# Fitting a nanobody to a strand and an acidic helix

How does a binder cover a surface that mixes charges, oily side chains and exposed backbone? The site on this target, a ubiquitin-like domain-containing protein from Thermoplasmata, sets a strand bearing arginine and phenylalanine beside a helix rich in acidic and aromatic residues. Burying the oily parts is generally favorable, but polar groups that lose their water need new partners.

All structures and binding outcomes here come from a structure prediction model, and none has been measured in an assay.

The target sequence: MVRFTLKNITRDFSIRMDMPGDESIMEIRDTVEDYWGETDIVLVKDYYLLDFEKTVGEELADGDLVEIIPDPSMLRTSLYQVSER

The starting nanobody: EVQLQESGGGLVQAGGSLRLSCAASGSNFSSIDMGWYRQAPGKQREVVAVIYSDGDTDYVDSVKGRFTISRDNAKNTVYLQMNSLKPEDTAVYYCNVMDYRITRYGEWGKGTLVTVSS

A model of the two together, with the target as the first chain:
Amino acid sequence: MVRFTLKNITRDFSIRMDMPGDESIMEIRDTVEDYWGETDIVLVKDYYLLDFEKTVGEELADGDLVEIIPDPSMLRTSLYQVSER
Amino acid sequence: EVQLQESGGGLVQAGGSLRLSCAASGSNFSSIDMGWYRQAPGKQREVVAVIYSDGDTDYVDSVKGRFTISRDNAKNTVYLQMNSLKPEDTAVYYCNVMDYRITRYGEWGKGTLVTVSS
């Protein structure tokens, strides 16, 4: 189990998440939709985008902060510069 | 299958208080995290308060200090004490589990309408 904080920046609301290490990062995106109805988002840790094709154990460790940010491809804003690859 | 029944909503003047209740059916209630959500007309449903199985809580900033989420594990019940109500708190309020697997497979209740008049 990996315990991390999931922060919705636009709503100023943080929750604790406890997930198995073999769980997909994509399940976090589905959780965001369940909680806030937000679907066009990316997940960021320490200014890195989390890879939806990887697992919680591959990308996250206990005590990490994961931030929810609107998907740059939908906004065409400066966030695109962060995800440039 | 988990069933949820919200109650306690009504019409109240600004500055007033209401206490919402959520009766949950099923086992292992004491080991799951629970949340209150609300949906205003024309808006998406959003979580406003969470209570973890260990009794810890988190709140959206706009309700901190006014709303208190609590649980009674013996009654399989979650409560939302809403004080200092504002017209912007007007919404249908729902409860549900806060487990990413359960919320995808669970059914939402009918909710309970809270209307705050000025």
């Amino acid at each position: 189990m990996v315990r991390f904080t999931l922060k919705n920046i636009t709503r100023d609301f943080s929750i604790r998440m406890d997930m198995p290490g073999d769980e997909s990062i994509m399940e976090i995106r589905d959780t965001v939709e369940d909680y806030w109805g937000e679907t066009d988002i990316v997940l960021v840790k320490d200014y890195y985008l989390l890879d939806f094709e990887k697992t919680v154990g591959e990308e996250l460790a206990d005590g990490d902060l994961v931030e929810i940010i609107p998907d740059p491809s939908m906004l065409r804003t400066s966030l695109y510069q962060v995800s440039e690859r | 299958e988990v069933q949820l029944q919200e109650s306690g909503g009504g019409l109240v003047q600004a500055g007033g208080s209401l206490r919402l209740s959520c009766a949950a059916s099923g086992s292992n209630f004491s080991s799951i995290d629970m949340g209150w959500y609300r949906q205003a007309p024309g808006k998406q449903r959003e979580v406003v308060a969470v209570i973890y199985s260990d009794g810890d809580t988190d709140y959206v900033d706009s309700v901190k200090g006014r709303f208190t989420i609590s649980r009674d594990n013996a009654k399989n019940t979650v409560y939302l004490q809403m004080n200092s109500l504002k017209p912007e708190d007007t919404a249908v309020y729902y409860c549900n589990v806060m487990d990413y697997r359960i919320t995808r497979y669970g059914e939402w209740g009918k909710g309970t309408l809270v209307t705050v008049s000025s």

At each step, a script mutates the incumbent, the best design so far. Mutations carry forward only when a variant replaces it.

## CDR2 and the target strand

What does Y52F do to a CDR2 tyrosine that lies against target R16 and hydrogen bonds to its backbone? Computed binding goes down. Phenylalanine touches target I15 and R16 but cannot make the hydrogen bond, a loss that new polar contacts elsewhere apparently fail to offset.

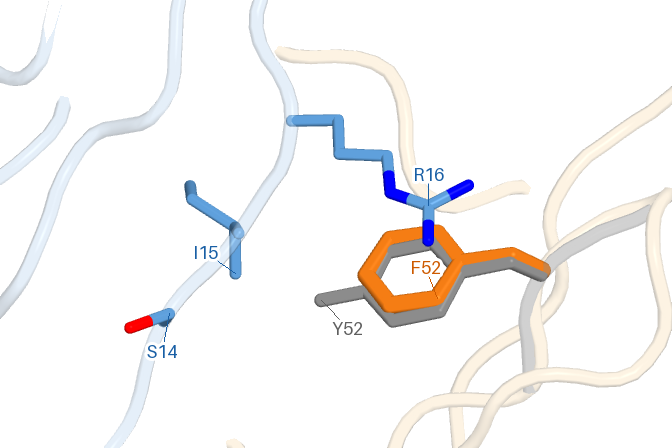
Y52F beside target I15 and R16, with the old side chain in gray overlaid on the new pose, the new one in orange and target residues in blue. Only one of the repeated predictions is pictured each time, with dashes for its possible hydrogen bonds; some don't hold up in repeat predictions, and the text doesn't count them.

What if Y52F comes with D54E, Y59R and T103F, where D54 pairs with target R16, Y59 grazes target D12 and F13, and T103 hydrogen bonds to target D34? The modelled interaction gets weaker. E54 keeps the salt bridge and F103 rests on target D34 and Y35, but the missing backbone bond at binder position 52 remains a suspect.

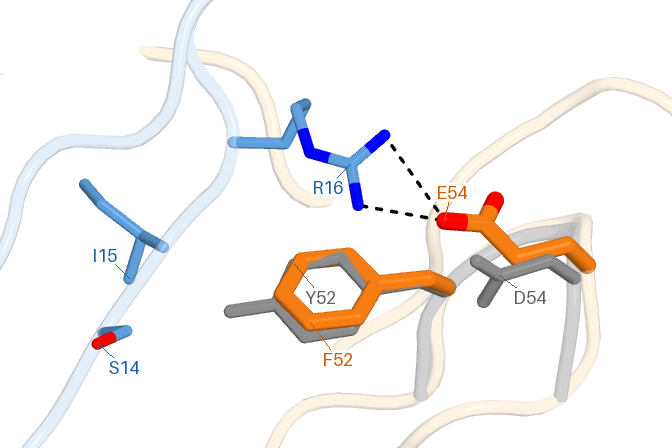
Y52F and D54E near target S14, I15 and R16.

Can Y52Q, with its polar amide, take over tyrosine's packing and backbone bond at target R16? The predicted effect is negative. Glutamine touches R16 and hydrogen bonds to it, though no longer to its backbone, suggesting that the exact partner matters.

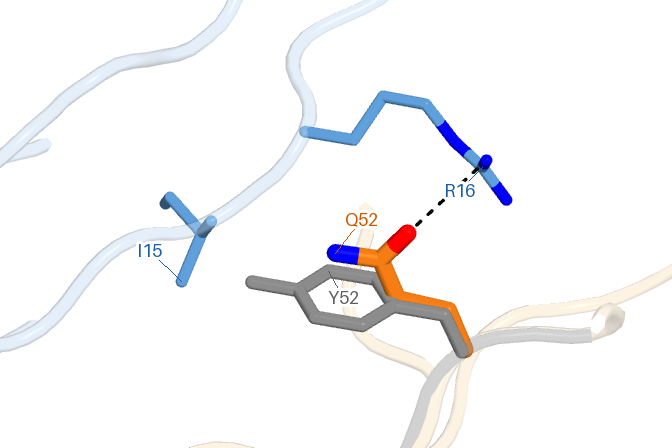
Y52Q beside target I15 and R16.

How about Y52R and D56V, both at contacts with target R16, plus Y59K at the fringe and R104S at a salt bridge to target E27? Computed binding drops steeply, and the model cannot place the binder reliably. Adding a positive charge and removing an acid beside target R16 plausibly causes repulsion, though no mutation is tested alone.

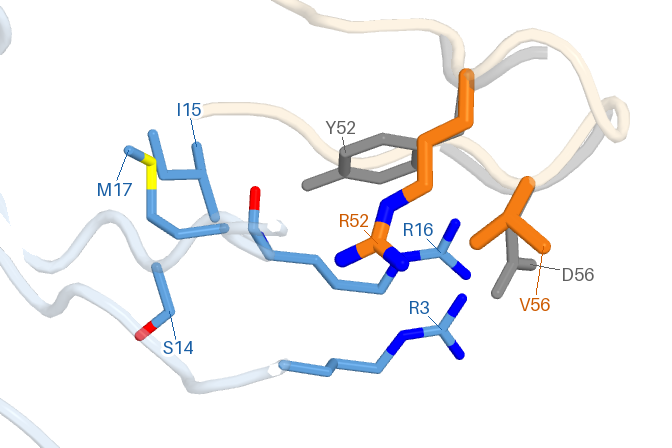
Y52R and D56V overlaid on the earlier pose, near target I15, R16 and M17.

## Between strand and helix

What follows from D58G, Y100E, R101T and T103V? Binder D58 skims the strand, Y100 touches target M19 and T31 and hydrogen bonds to E23, R101 has no steady partner, and T103 bonds to target D34. The modelled interface deteriorates. V103 lies against target D34 and Y35, but E100 makes only glancing contact. Trading a ring for an acid near an acidic helix is a likely cost.

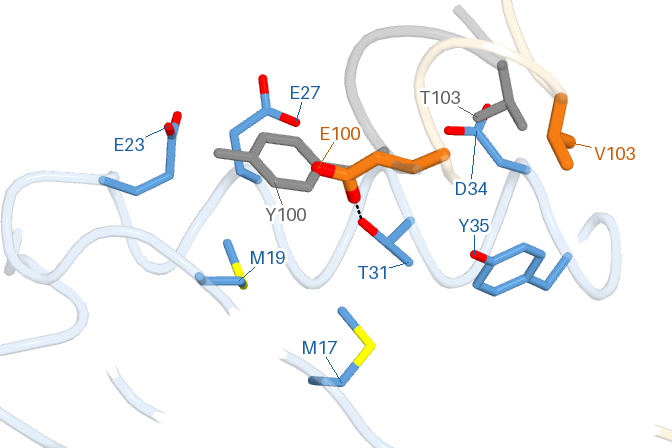
Y100E and T103V with target M19, E23, T31, D34 and Y35.

What does M98W do where a CDR3 methionine leans on target Y35 and makes a backbone hydrogen bond to it? The predicted effect is strongly negative, with no dependable pose. The rigid indole may be too bulky for a space that suits a flexible chain.

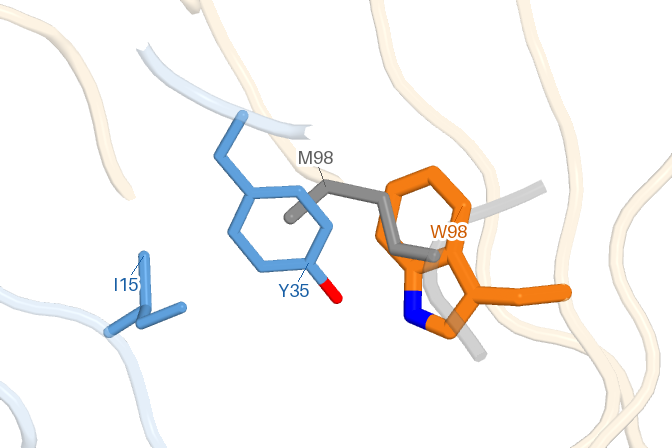
M98W overlaid on the earlier pose, beside target I15 and Y35.

And M98V at that same contact, joined by I32Y, D33N and Y105N at positions with no steady target partner? Computed binding is essentially unchanged, so the incumbent stays. V98 touches target I15 and Y35 while the other three remain disengaged, so a smaller side chain seems tolerable here.

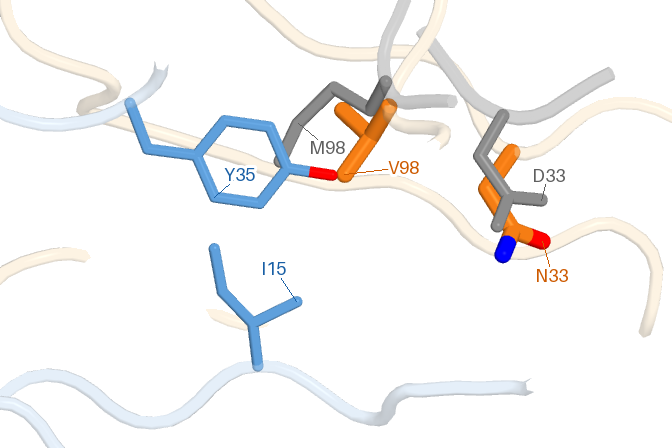
M98V and D33N near target I15 and Y35.

What happens when Y52F and Y100R replace the rings on target R16 and M19, while D58N and Y59W alter light contacts with the strand? The modelled interaction becomes far weaker, and no trustworthy pose emerges. Losing both of those tyrosines may loosen separate parts of the interface at once.

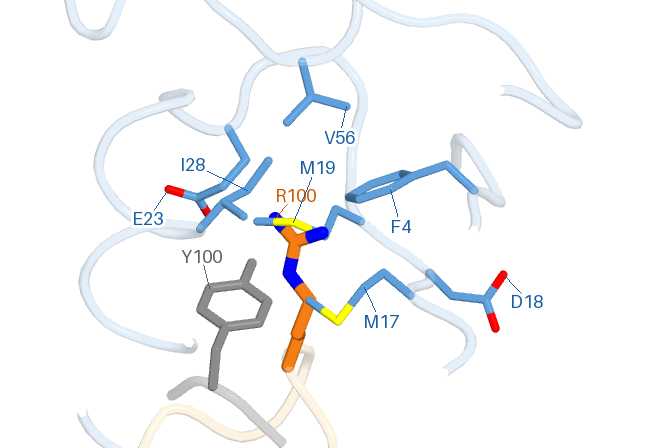
Y100R overlaid on the earlier pose, near target M17, D18, M19 and E23.

How does D58L fare, replacing an acid that only brushes target F13 through R16? Computed binding falls. Leucine settles against target F13 and I15, so the contacts do not explain the loss, although this strand edge may prefer a polar neighbor.

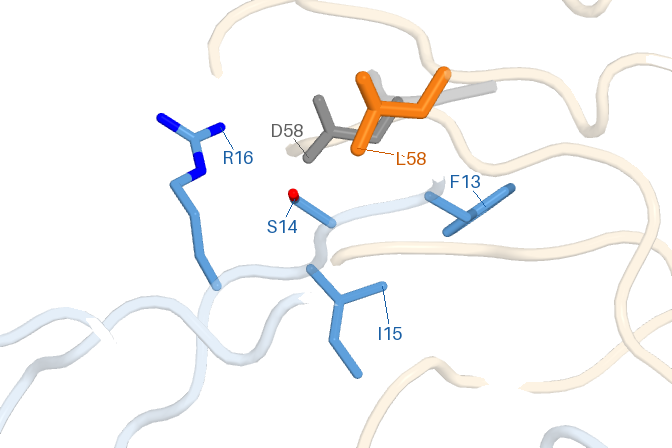
D58L along target F13, S14, I15 and R16.

What if D54N and R104N neutralize the partners of target R16 and E27, with Y59L at the fringe and M98K against target Y35? The modelled interface deteriorates badly, leaving the binder's placement uncertain. Lost charge pairing and a lysine in a partly oily space could both contribute.

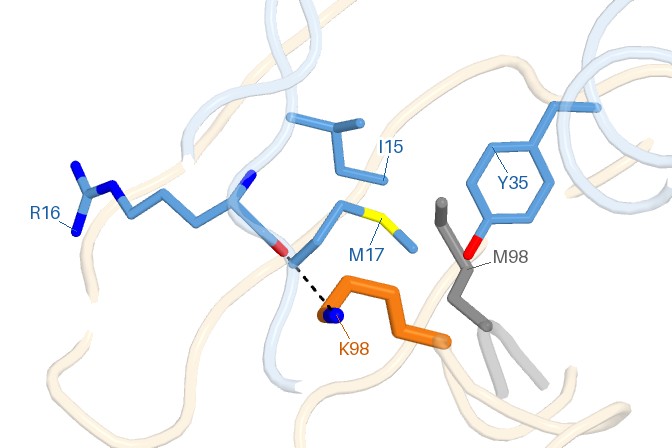
M98K near target I15, R16, M17 and Y35.

What does D58E change, by lengthening the acid that skims the target strand? Computed binding goes up, and this variant becomes the incumbent. E58 packs against target F13 and S14, while binder K64 gains a salt bridge to target D12 and binder D61 stops pressing on that like-charged residue. The extra carbon probably supplies reach while keeping a polar tip. The K64 bridge alone is a poor explanation, since it also appears in losing variants.

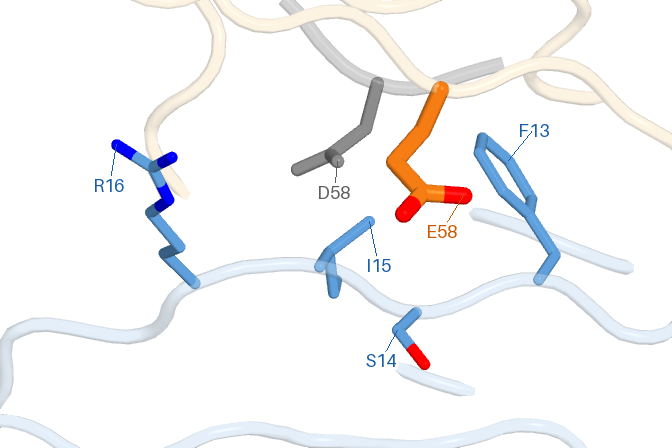
D58E along target F13, S14, I15 and R16.

## CDR3 and the target helix

What does Y100F do, now that this tyrosine covers target M17, M19 and T31 and hydrogen bonds to E23? The modelled interaction weakens. Phenylalanine retains only the M19 contact. The hydroxyl appears useful, though not necessarily because of that particular bond.

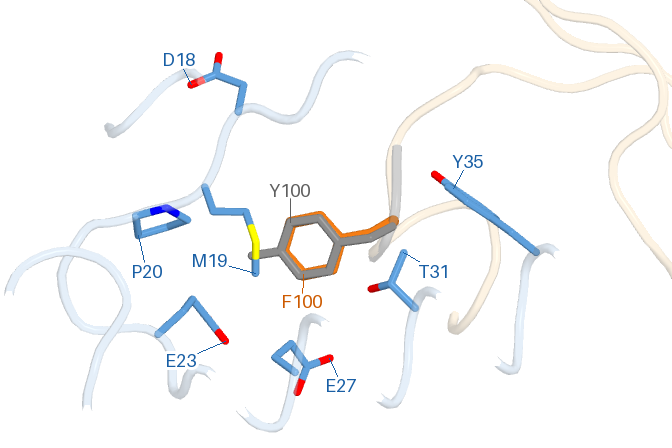
Y100F among target M19, E23, E27 and T31.

How does M98Q affect a methionine that now rests on target I15 and Y35? The predicted effect is about neutral, and the mutation is not kept. Q98 hydrogen bonds to Y35 and other helix contacts appear, but binder E46 loses its salt bridge to target R11. The gains and losses may cancel.

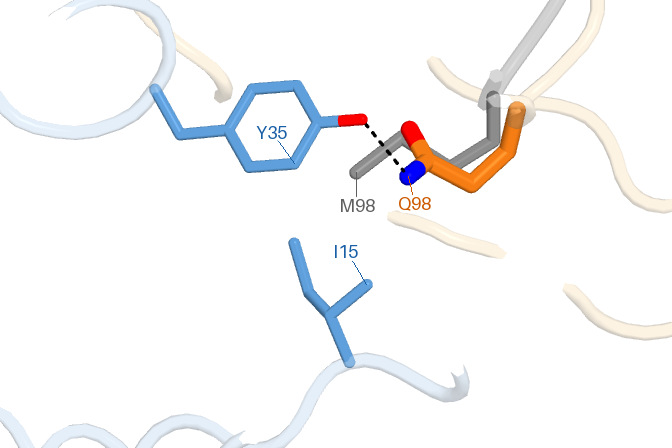
M98Q beside target I15 and Y35.

## The strand's backbone

What happens when E58Q removes the charge from the side chain lying on target F13 and S14? Computed binding holds roughly level, and E58 stays. Glutamine keeps both contacts and hydrogen bonds to the S14 backbone, suggesting that length and polarity count for more than charge.

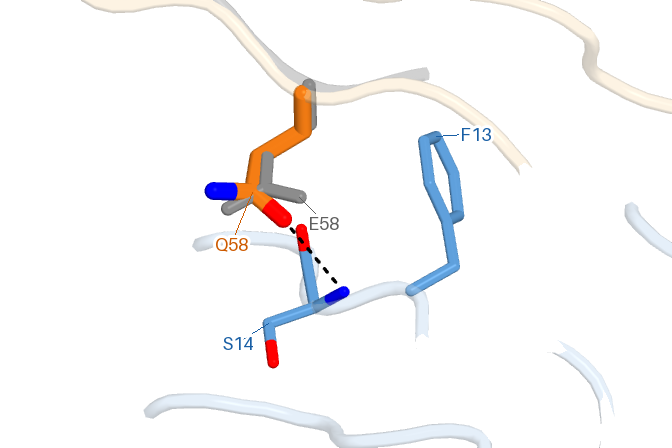
E58Q beside target F13 and S14.

What about Y52I, putting a branched chain where tyrosine holds target R16 by packing and a backbone bond? The modelled interaction gets much weaker, with no reliable pose. Isoleucine offers neither a flat ring nor a polar tip, which may be why it costs more than phenylalanine or glutamine does.

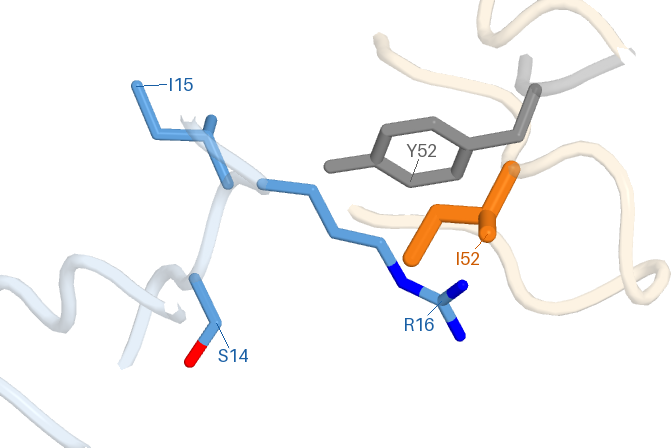
Y52I near target S14, I15 and R16.

How does Y52Q fare at that same R16 contact with binder E58 in place? The predicted effect is again negative. Glutamine touches target R16 without a hydrogen bond, and binder E46 loses its bridge to target R11. Tyrosine's ring and hydroxyl seem to work together.

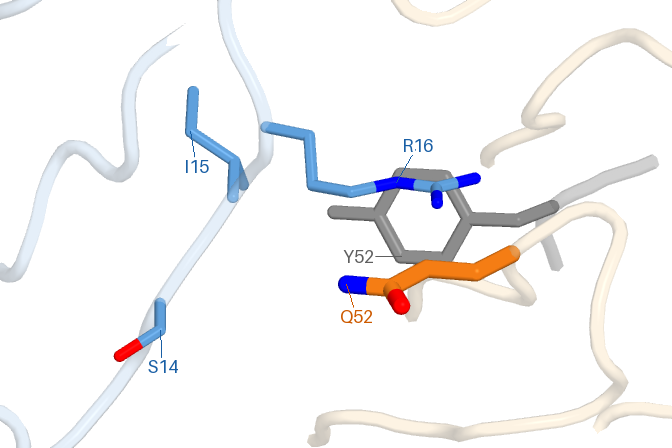
Y52Q near target S14, I15 and R16.

## The aromatic patch and nearby methionines

What comes of V50L, Y59V, M98Q and T103I together? Binder V50 sits on target F13, Y59 grazes target D12 and F13, M98 touches target I15 and Y35, and T103 now leans on Y35 too. The modelled interface improves, and all four mutations enter the incumbent. L50 contacts target F13, V59 only brushes it, and Q98 and I103 both touch target Y35, with Q98 adding a hydrogen bond. The larger oily side chains may fit these rings more snugly. M98Q alone is about neutral, so the gain seems to need at least one of its companions.

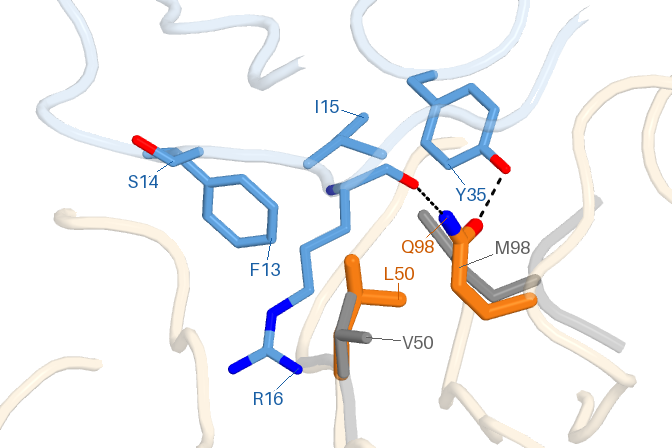
M98Q and V50L with target F13, I15 and Y35.

What if L50V, E58D and V59Y restore the starting residues near target F13, while Q98F replaces the amide bonded to target Y35? Computed binding goes down sharply. F98 touches target I15 instead of Y35, V50 and D58 do not pack against target F13, and binder K64 loses its salt bridge. A looser hold on both target rings is the likely cause, though the blame cannot be divided.

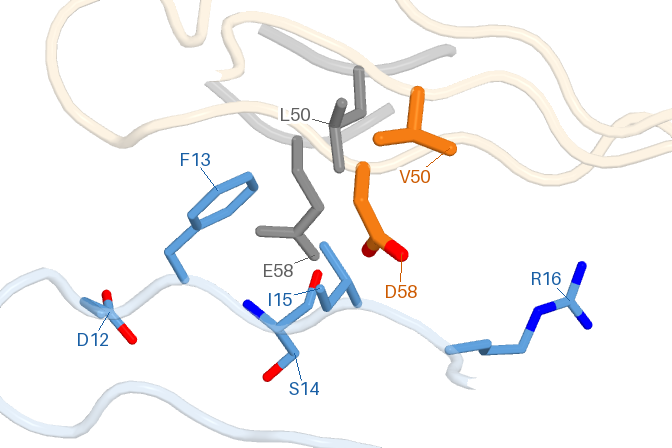
E58D and L50V along target D12 through R16.

What does Y100F do when the tyrosine lies on target M17, M19 and T31 with no bond to E23? The modelled interaction gets weaker. Phenylalanine keeps the same neighbors, so the contacts leave the preference for tyrosine unexplained.

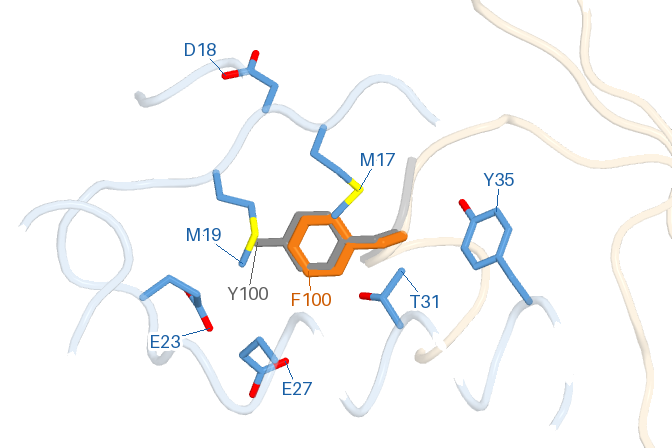
Y100F among target M17, M19, E23 and T31.

## The whole interface

The best design carries V50L, D58E, Y59V, M98Q and T103I. Its computed binding is far stronger than that of the starting nanobody, and its interface is predicted with confidence.

Its sequence: EVQLQESGGGLVQAGGSLRLSCAASGSNFSSIDMGWYRQAPGKQREVVALIYSDGDTEVVDSVKGRFTISRDNAKNTVYLQMNSLKPEDTAVYYCNVQDYRIIRYGEWGKGTLVTVSS

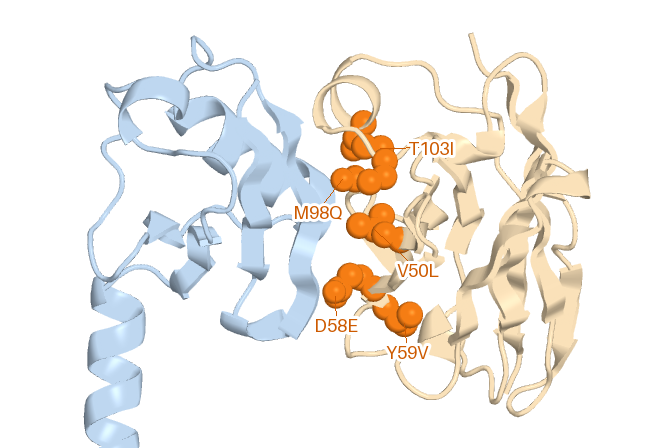
The final complex, with the target in pale blue, the binder in pale orange and the side chains that differ from the start as orange spheres.

Along the strand, the predictions favor tyrosine at binder position 52, which meets both the side chain and backbone of target R16. Binder D54 and D56 pair with that arginine, although neither is tested alone. Binder position 58 does best with a long polar side chain, glutamate or glutamine, ahead of aspartate or leucine.

Around the target's rings, the favored combination puts binder L50 on F13, and binder Q98 and I103 on Y35. The unmutated framework residues Y37, V47 and V60 help cover this patch. Toward the helix, the predictions favor tyrosine at binder position 100, and the best design keeps R104 paired with target E27 and D34.

The changes to avoid, on these predictions, are replacing binder Y52 or Y100 and putting a bulky ring, particularly tryptophan, at position 98. Stripping away the charged partners of target R16 and E27 also looks costly, though that evidence comes only from combined mutations.